Client: My target is a response regulator receiver domain-containing protein from Sphingomonas, possibly just one domain of it: MADTAAFILLVEDDPDISAITTIALHLDPGFTVTSMRTATDALQHLRLCPRPDLILVDNNLPDMEGVSLVNAIAALLEEPPPIAFITAAHRAADRQRFEAAGAAGVIAKPFDPIGLAAEVRALLSRAGAVHADRSTR

The starting design is an 80-residue minibinder: QKLTKKELKRVREEFEKTKSPAMRRLLAIAEEDEEEEEEDDSEEARRRRYKRYLLRRLFAAKLNDPEIARRMIEQASQLQ

Co-folded model of the target and the binder:
């Protein structure tokens, strides 16, 4: 496991869940977490600030469905970062739907707060391997 | 894993040293009585149970793993 610095954008409208998730992610000392409460705020952040290494989206945002947010980010950025969902909709058909929309991963609710950082690190490693292969060509 | 009231009090005492209002709020959520909420199936009640589940997992790990304890104390010192 690498402690490589990584910037995580968390999109979660509940401030308690946002704080809990941030504590869980910071069990990996290489993570820096920024959180936004709405899809609109997340999109504005992406327009104005450096690209995060991964976007982590809790479902049921007040202003946009999560799959719609994936599409909006793809329309906004030429090279969108990997996007993973934390969702109760974790059946095989639901996972396939998120992946078909372009999600890099799906984390079932309730997630394991002790293991969350490792799951996100694994998603980053997979995304990094794909991106690095592209770069060498 | 379930935490006893004594274990939760111990966690509270440790985090009170950091003087973090955010941690105080999260501790209060973790201490809520499960039995009264188990019969309520509303969205708000489900959300409260979800928060309590996550917090109790974190706090149990803190009590049993010195590295997790150190990281959680560092984060609490940075929270408002």
């Amino acid at each position: 496991m690498a402690d490589t610095a990584a910037f995580i954008l968390l999109v979660e409208d509940d401030p308690d869940i946002s704080a809990i998730t941030t504590i869980a992610l910071h069990l990996d000392p290489g993570f820096t977490v920024t959180s936004m409460r709405t899809a609109t705020d997340a999109l504005q952040h992406l327009r104005l600030c450096p690209r995060p290494d991964l976007i982590l989206v809790d479902n049921n945002l007040p202003d946009m469905e999560g799959v719609s947010l994936v599409n909006a980010i793809a329309a906004l950025l030429e090279e969108p970062p990997p996007i993973a969902f934390i969702t109760a909709a974790h059946r095989a058909a639901d996972r396939q739907r998120f992946e078909a929309a372009g999600a890099a991963g799906v984390i079932a609710k309730p997630f394991d707060p002790i293991g969350l950082a490792a799951e996100v690190r694994a998603l980053l490693s997979r995304a990094g391997a794909v991106h690095a292969d592209r770069s060498t060509r | 894993q379930k935490l006893t009231k004594k274990e939760l009090k111990r966690v509270r005492e440790e985090f009170e040293k950091t003087k973090s209002p955010a941690m105080r709020r999260l501790l209060a959520i973790a201490e809520e009585d499960e039995e009264e909420e188990e019969e309520d199936d509303s969205e708000e009640a489900r959300r409260r149970r979800y928060k309590r589940y996550l917090l109790r997992r974190l706090f149990a790990a803190k009590l049993n793993d010195p590295e997790i304890a150190r990281r959680m104390i560092e984060q609490a010192s940075q929270l408002q």

How does it sit?

Consultant: Every structure and outcome here is computed, with nothing measured in an assay. The binder's helix 4 lies across the target's nonpolar I17, I20, P110, F111 and P113, forming salt bridges with nearby D14, D16 and D112. Helix 2 meets target D16 and I20, while helix 5 reaches target I23, H26 and L27. Each trial is compared with the parent, the best design so far.

Client: What do the binder replacements L55R and L58D do?

Consultant: They are expected to hurt greatly. In the parent, these helix 4 leucines rest on target I20 and P113 respectively, and the variant has no reliable placement. Burying charges against nonpolar side chains is a likely cause.

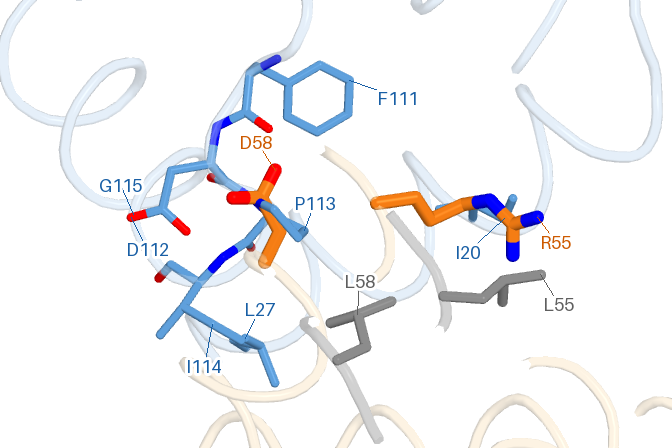
L55R and L58D laid onto the parent's pose near target I20 and P113, with old side chains gray, new ones orange and target residues blue. These views use one predicted model apiece and draw its polar contacts as dashes; a bond that most other predictions lack is treated as absent in the text.

Client: What about L26I with Q75N?

Consultant: That ranks worse. In helix 2, binder residue 26 keeps target I20 but trades D16 for A19. In helix 5, Q75 hydrogen-bonds to target H26, and the shorter asparagine bonds to that residue's backbone. Either reshaping may impair the fit, although binder L79 gains target T22.

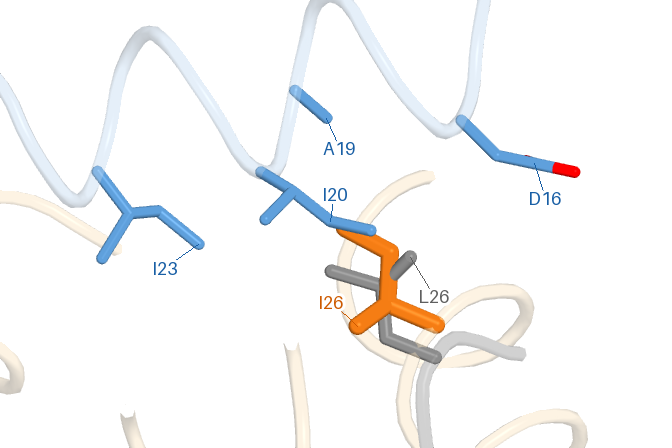
L26I near target D16, A19 and I20.

Client: A28D and R57P?

Consultant: The pair is inferior by the score. Binder residue 28 has no stable contact either way. P57 still touches target P113 but loses arginine's salt bridge to D112, and binder L54 lets go of P113. Proline may also distort helix 4.

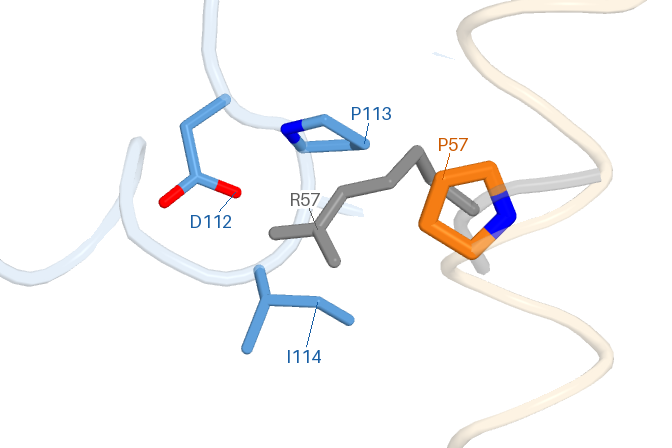
R57P beside target D112, P113 and I114.

Client: Y50I and M72I?

Consultant: This variant is predicted to bind more weakly. Binder Y50 spans target I17, K109 and P110, whereas isoleucine reaches only P110. Binder M72 rests on target I23, while I72 merely grazes I23 and L27. The shorter side chains probably cover less surface, and a new salt bridge from binder R47 to target D13 does not compensate.

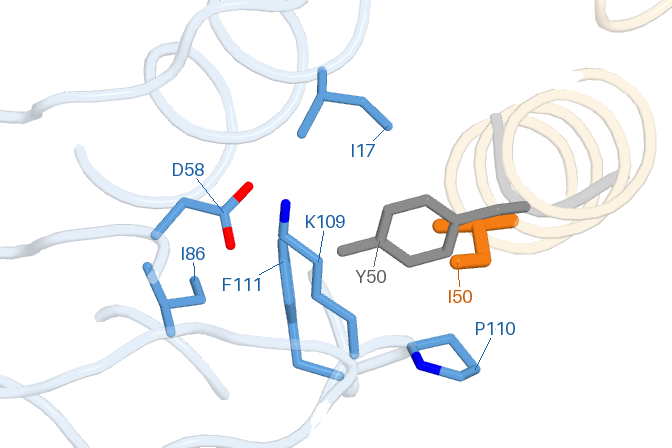
Y50I near target I17, K109 and P110.

Client: How do R25K and R47E fare?

Consultant: They rank far worse. Binder K25 preserves the salt bridge to target D16. Binder residue 47, formerly against target I17, now puts a negative charge near target D14. Repulsion is a plausible explanation, though neither replacement is tested alone.

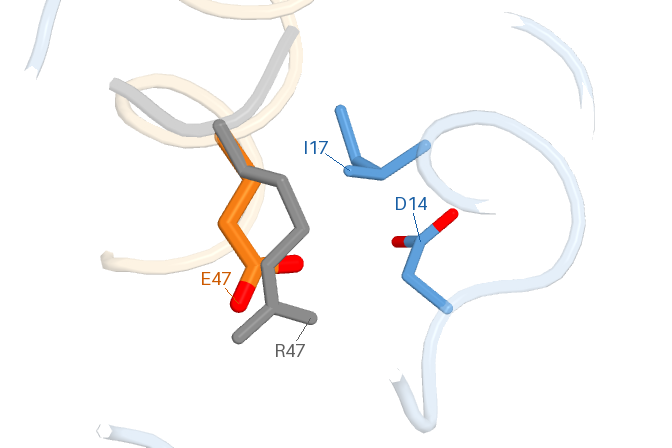
R47E beside target D14 and I17.

Client: I68M with Q75N?

Consultant: Binding is predicted to be much weaker. Binder residue 68 keeps target I114 and adds L27, binder N75 again bonds to the backbone of target H26, and binder L79 gains target A19. These contacts do not explain so large a drop.

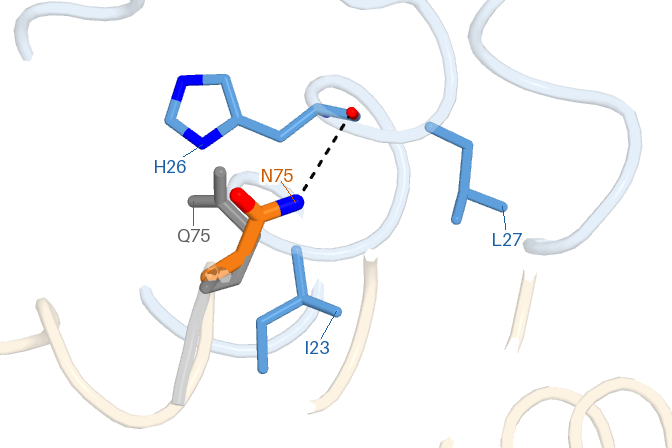
Q75N near target I23, H26 and L27.

Client: Y53W and M72F?

Consultant: These are expected to hurt badly. The binder's ring at 53 moves from target P110 to P113, while F72 retains methionine's contact with target I23. The bulkier side chains may fit poorly, but the contacts leave the cause unclear.

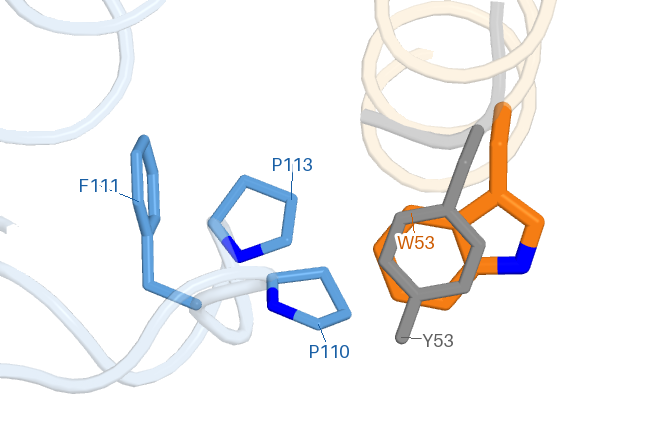
Y53W beside target P110, F111 and P113.

Client: R25Y and R57F?

Consultant: The result is far inferior by the score. The parent's arginines pair with target D16 and D112 respectively, and the variant cannot be placed with confidence. Uncharged rings cannot form those salt bridges, which may anchor the binder.

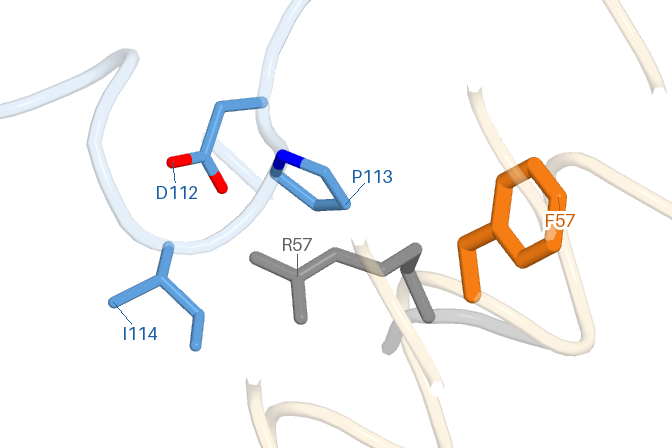
R57F near target D112, P113 and I114.

Client: What happens with R57Q and L58Y?

Consultant: That trial ranks far worse, and its position on the target is uncertain. Both parent residues touch target P113. Glutamine lacks the charge that pairs with target D112, and tyrosine may be too large for leucine's space.

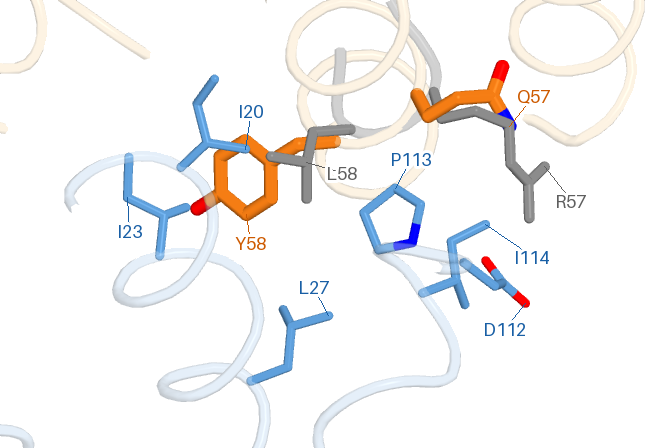
R57Q and L58Y near target I23, D112 and P113.

Client: Y50F and L54I?

Consultant: Together they are predicted to be harmful. Binder F50 keeps tyrosine's partners and adds target F111, while I54 meets target I20, F111 and P113 just as leucine does. The contacts offer no explanation, though isoleucine's branching near the backbone generally suits a helix less well.

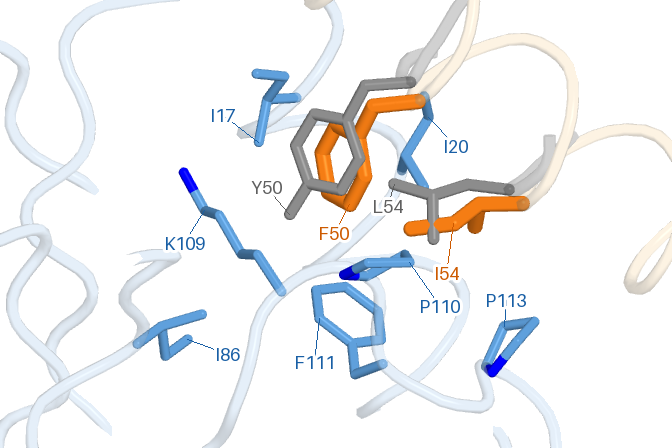
Y50F and L54I near target I17, I20, P110 and F111.

Client: E37T and Q75S?

Consultant: This pair is expected to help, and the variant becomes the parent. Binder residue 37, in helix 3, has no lasting contact before or after. S75 keeps the hydrogen bond to target H26 and also touches I23, while binder L79 gains target A19. A small polar side chain may let helix 5 settle closer, but E37T could contribute too.

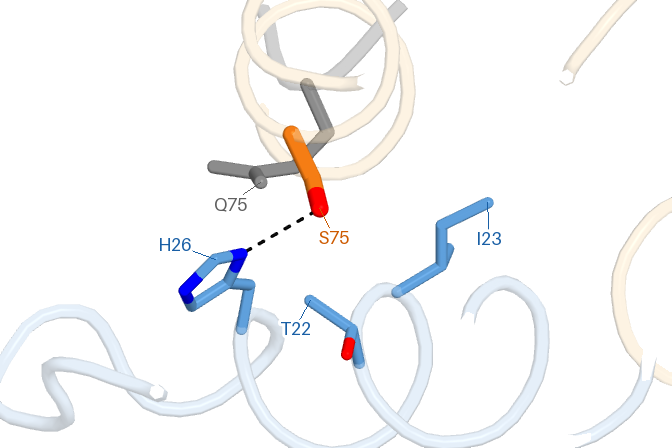
Q75S beside target T22, I23 and H26.

Client: V11I and D65N?

Consultant: They are predicted to be harmless, without a gain, so the parent stays. Binder residue 11 is in helix 1 and residue 65 is in a loop, and neither engages the target steadily in either form.

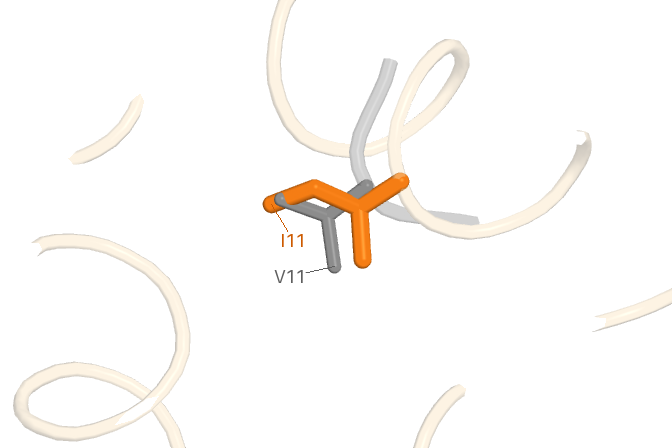
V11I, with no target residue close enough to draw.

Client: E39G with D65N?

Consultant: The ranking is about the same, and neither is kept. Binder residue 39, in helix 3, lacks a steady target partner before and after, as does 65. Binder Y50 picks up target F111 to no evident benefit.

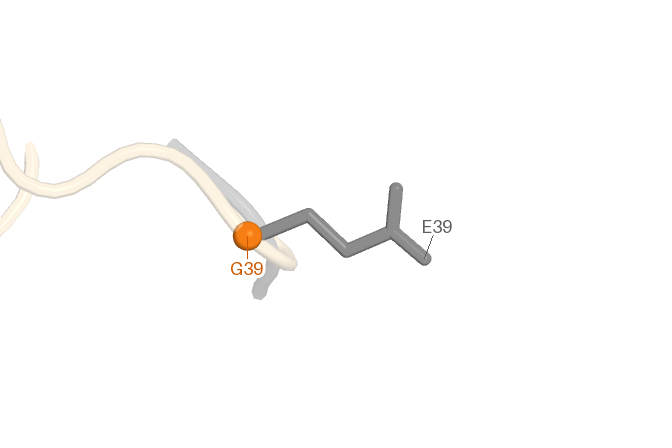
E39G, with no target residue nearby.

Client: V11I with K62F?

Consultant: This variant is predicted to bind more tightly, and both replacements are carried forward. Neither position has a stable target contact, old or new, so the contacts do not explain the gain. The earlier neutral pair containing V11I hints at K62F, in helix 4, but does not isolate it.

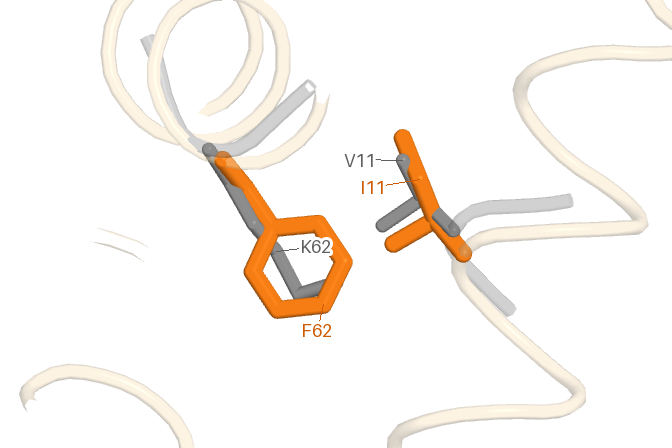
V11I and K62F, with no target residue in drawing range.

Client: Y50R and R71K?

Consultant: They come out about level with the parent, which stays. Binder R50 gives up tyrosine's contacts and sits near the like-charged target K109, and binder K51 loses target I20. Binder R71 touches target L27 and P29, whereas K71 keeps L27 and hydrogen-bonds to its backbone. That bond may offset the losses, or position 50 may be fairly tolerant.

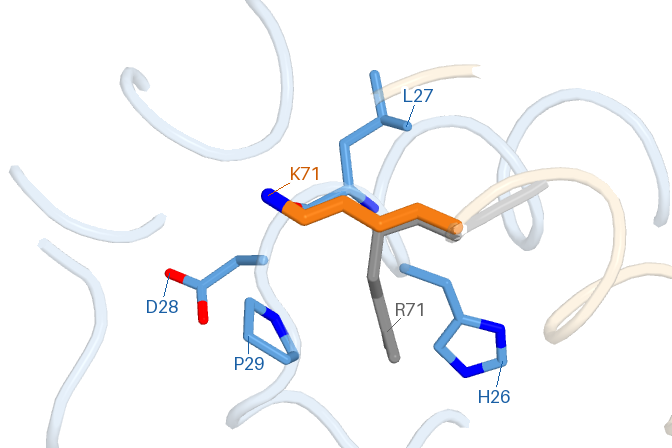
R71K near target L27 and P29.

Client: K17G and E34D?

Consultant: Little change is expected, and neither is adopted. These binder positions, in helices 1 and 3, make no persistent target contact with either side chain.

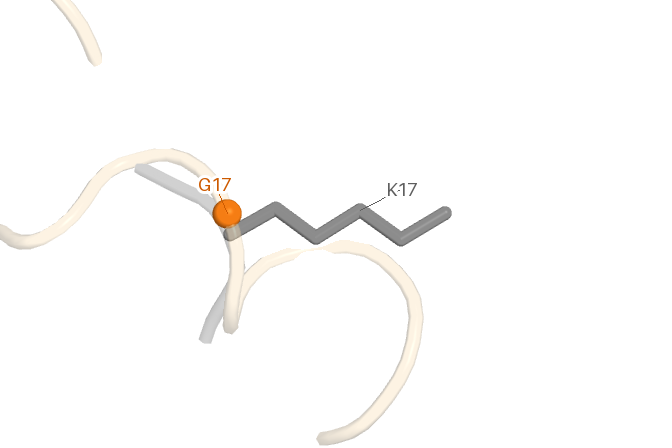
K17G, with no target residue close by.

Client: L55F and R71Q?

Consultant: The variant is inferior by the score. Binder F55 only brushes target I20, where leucine rests against it, and binder K51 also loses I20. Binder Q71 drops target P29 and bonds to the backbone of L27. The neutral trial with K71 shares these changes at 51 and 71, so a poorly fitting F55 is the likelier cause.

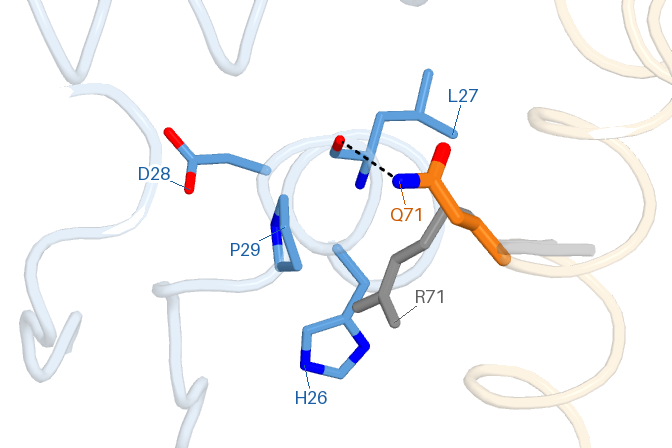
R71Q near target L27 and P29.

Client: Which design is best overall?

Consultant: The one carrying V11I, E37T, K62F and Q75S, which ranks far better than the start and has a confidently predicted interface: QKLTKKELKRIREEFEKTKSPAMRRLLAIAEEDEEETEEDDSEEARRRRYKRYLLRRLFAAFLNDPEIARRMIESASQLQ

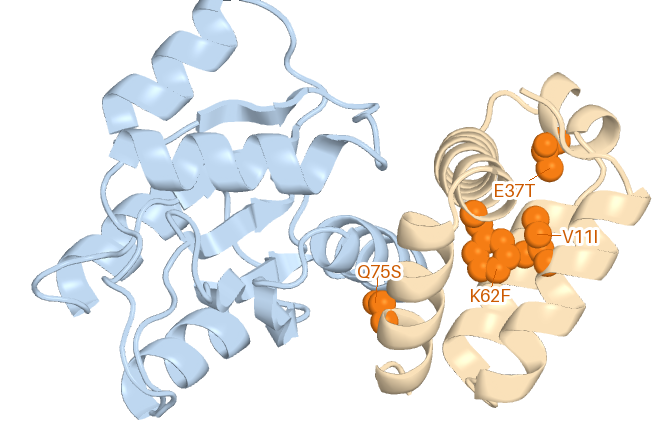
The final complex, with the target pale blue, the binder pale orange and side chains that differ from the start as orange spheres.

Client: So what does this target want from a binder?

Consultant: The predictions favor a nonpolar center flanked by positive charges, though paired replacements make each position's role an inference. Binder leucines 26, 54, 55 and 58 together cover target I20, I23, F111 and P113. Around them, binder R25, R47, K51 and R57 pair with target D14, D16 and D112. Binder Y50 and Y53 cover target P110, although a ring at 50 appears dispensable alongside R71K. On helix 5, the favored design has flexible M72 against target I23 and small, polar S75 bonding to target H26.

The predictions argue against charging the central leucine positions, placing an acid near target D14, or removing the salt bridge from binder R57. Variants with larger rings at binder positions 53, 55, 58 or 72, isoleucine at 26, 50, 54 or 72, or asparagine at 75 also rank worse. They favor keeping that center and its salt bridges intact, with more freedom at positions outside the interface.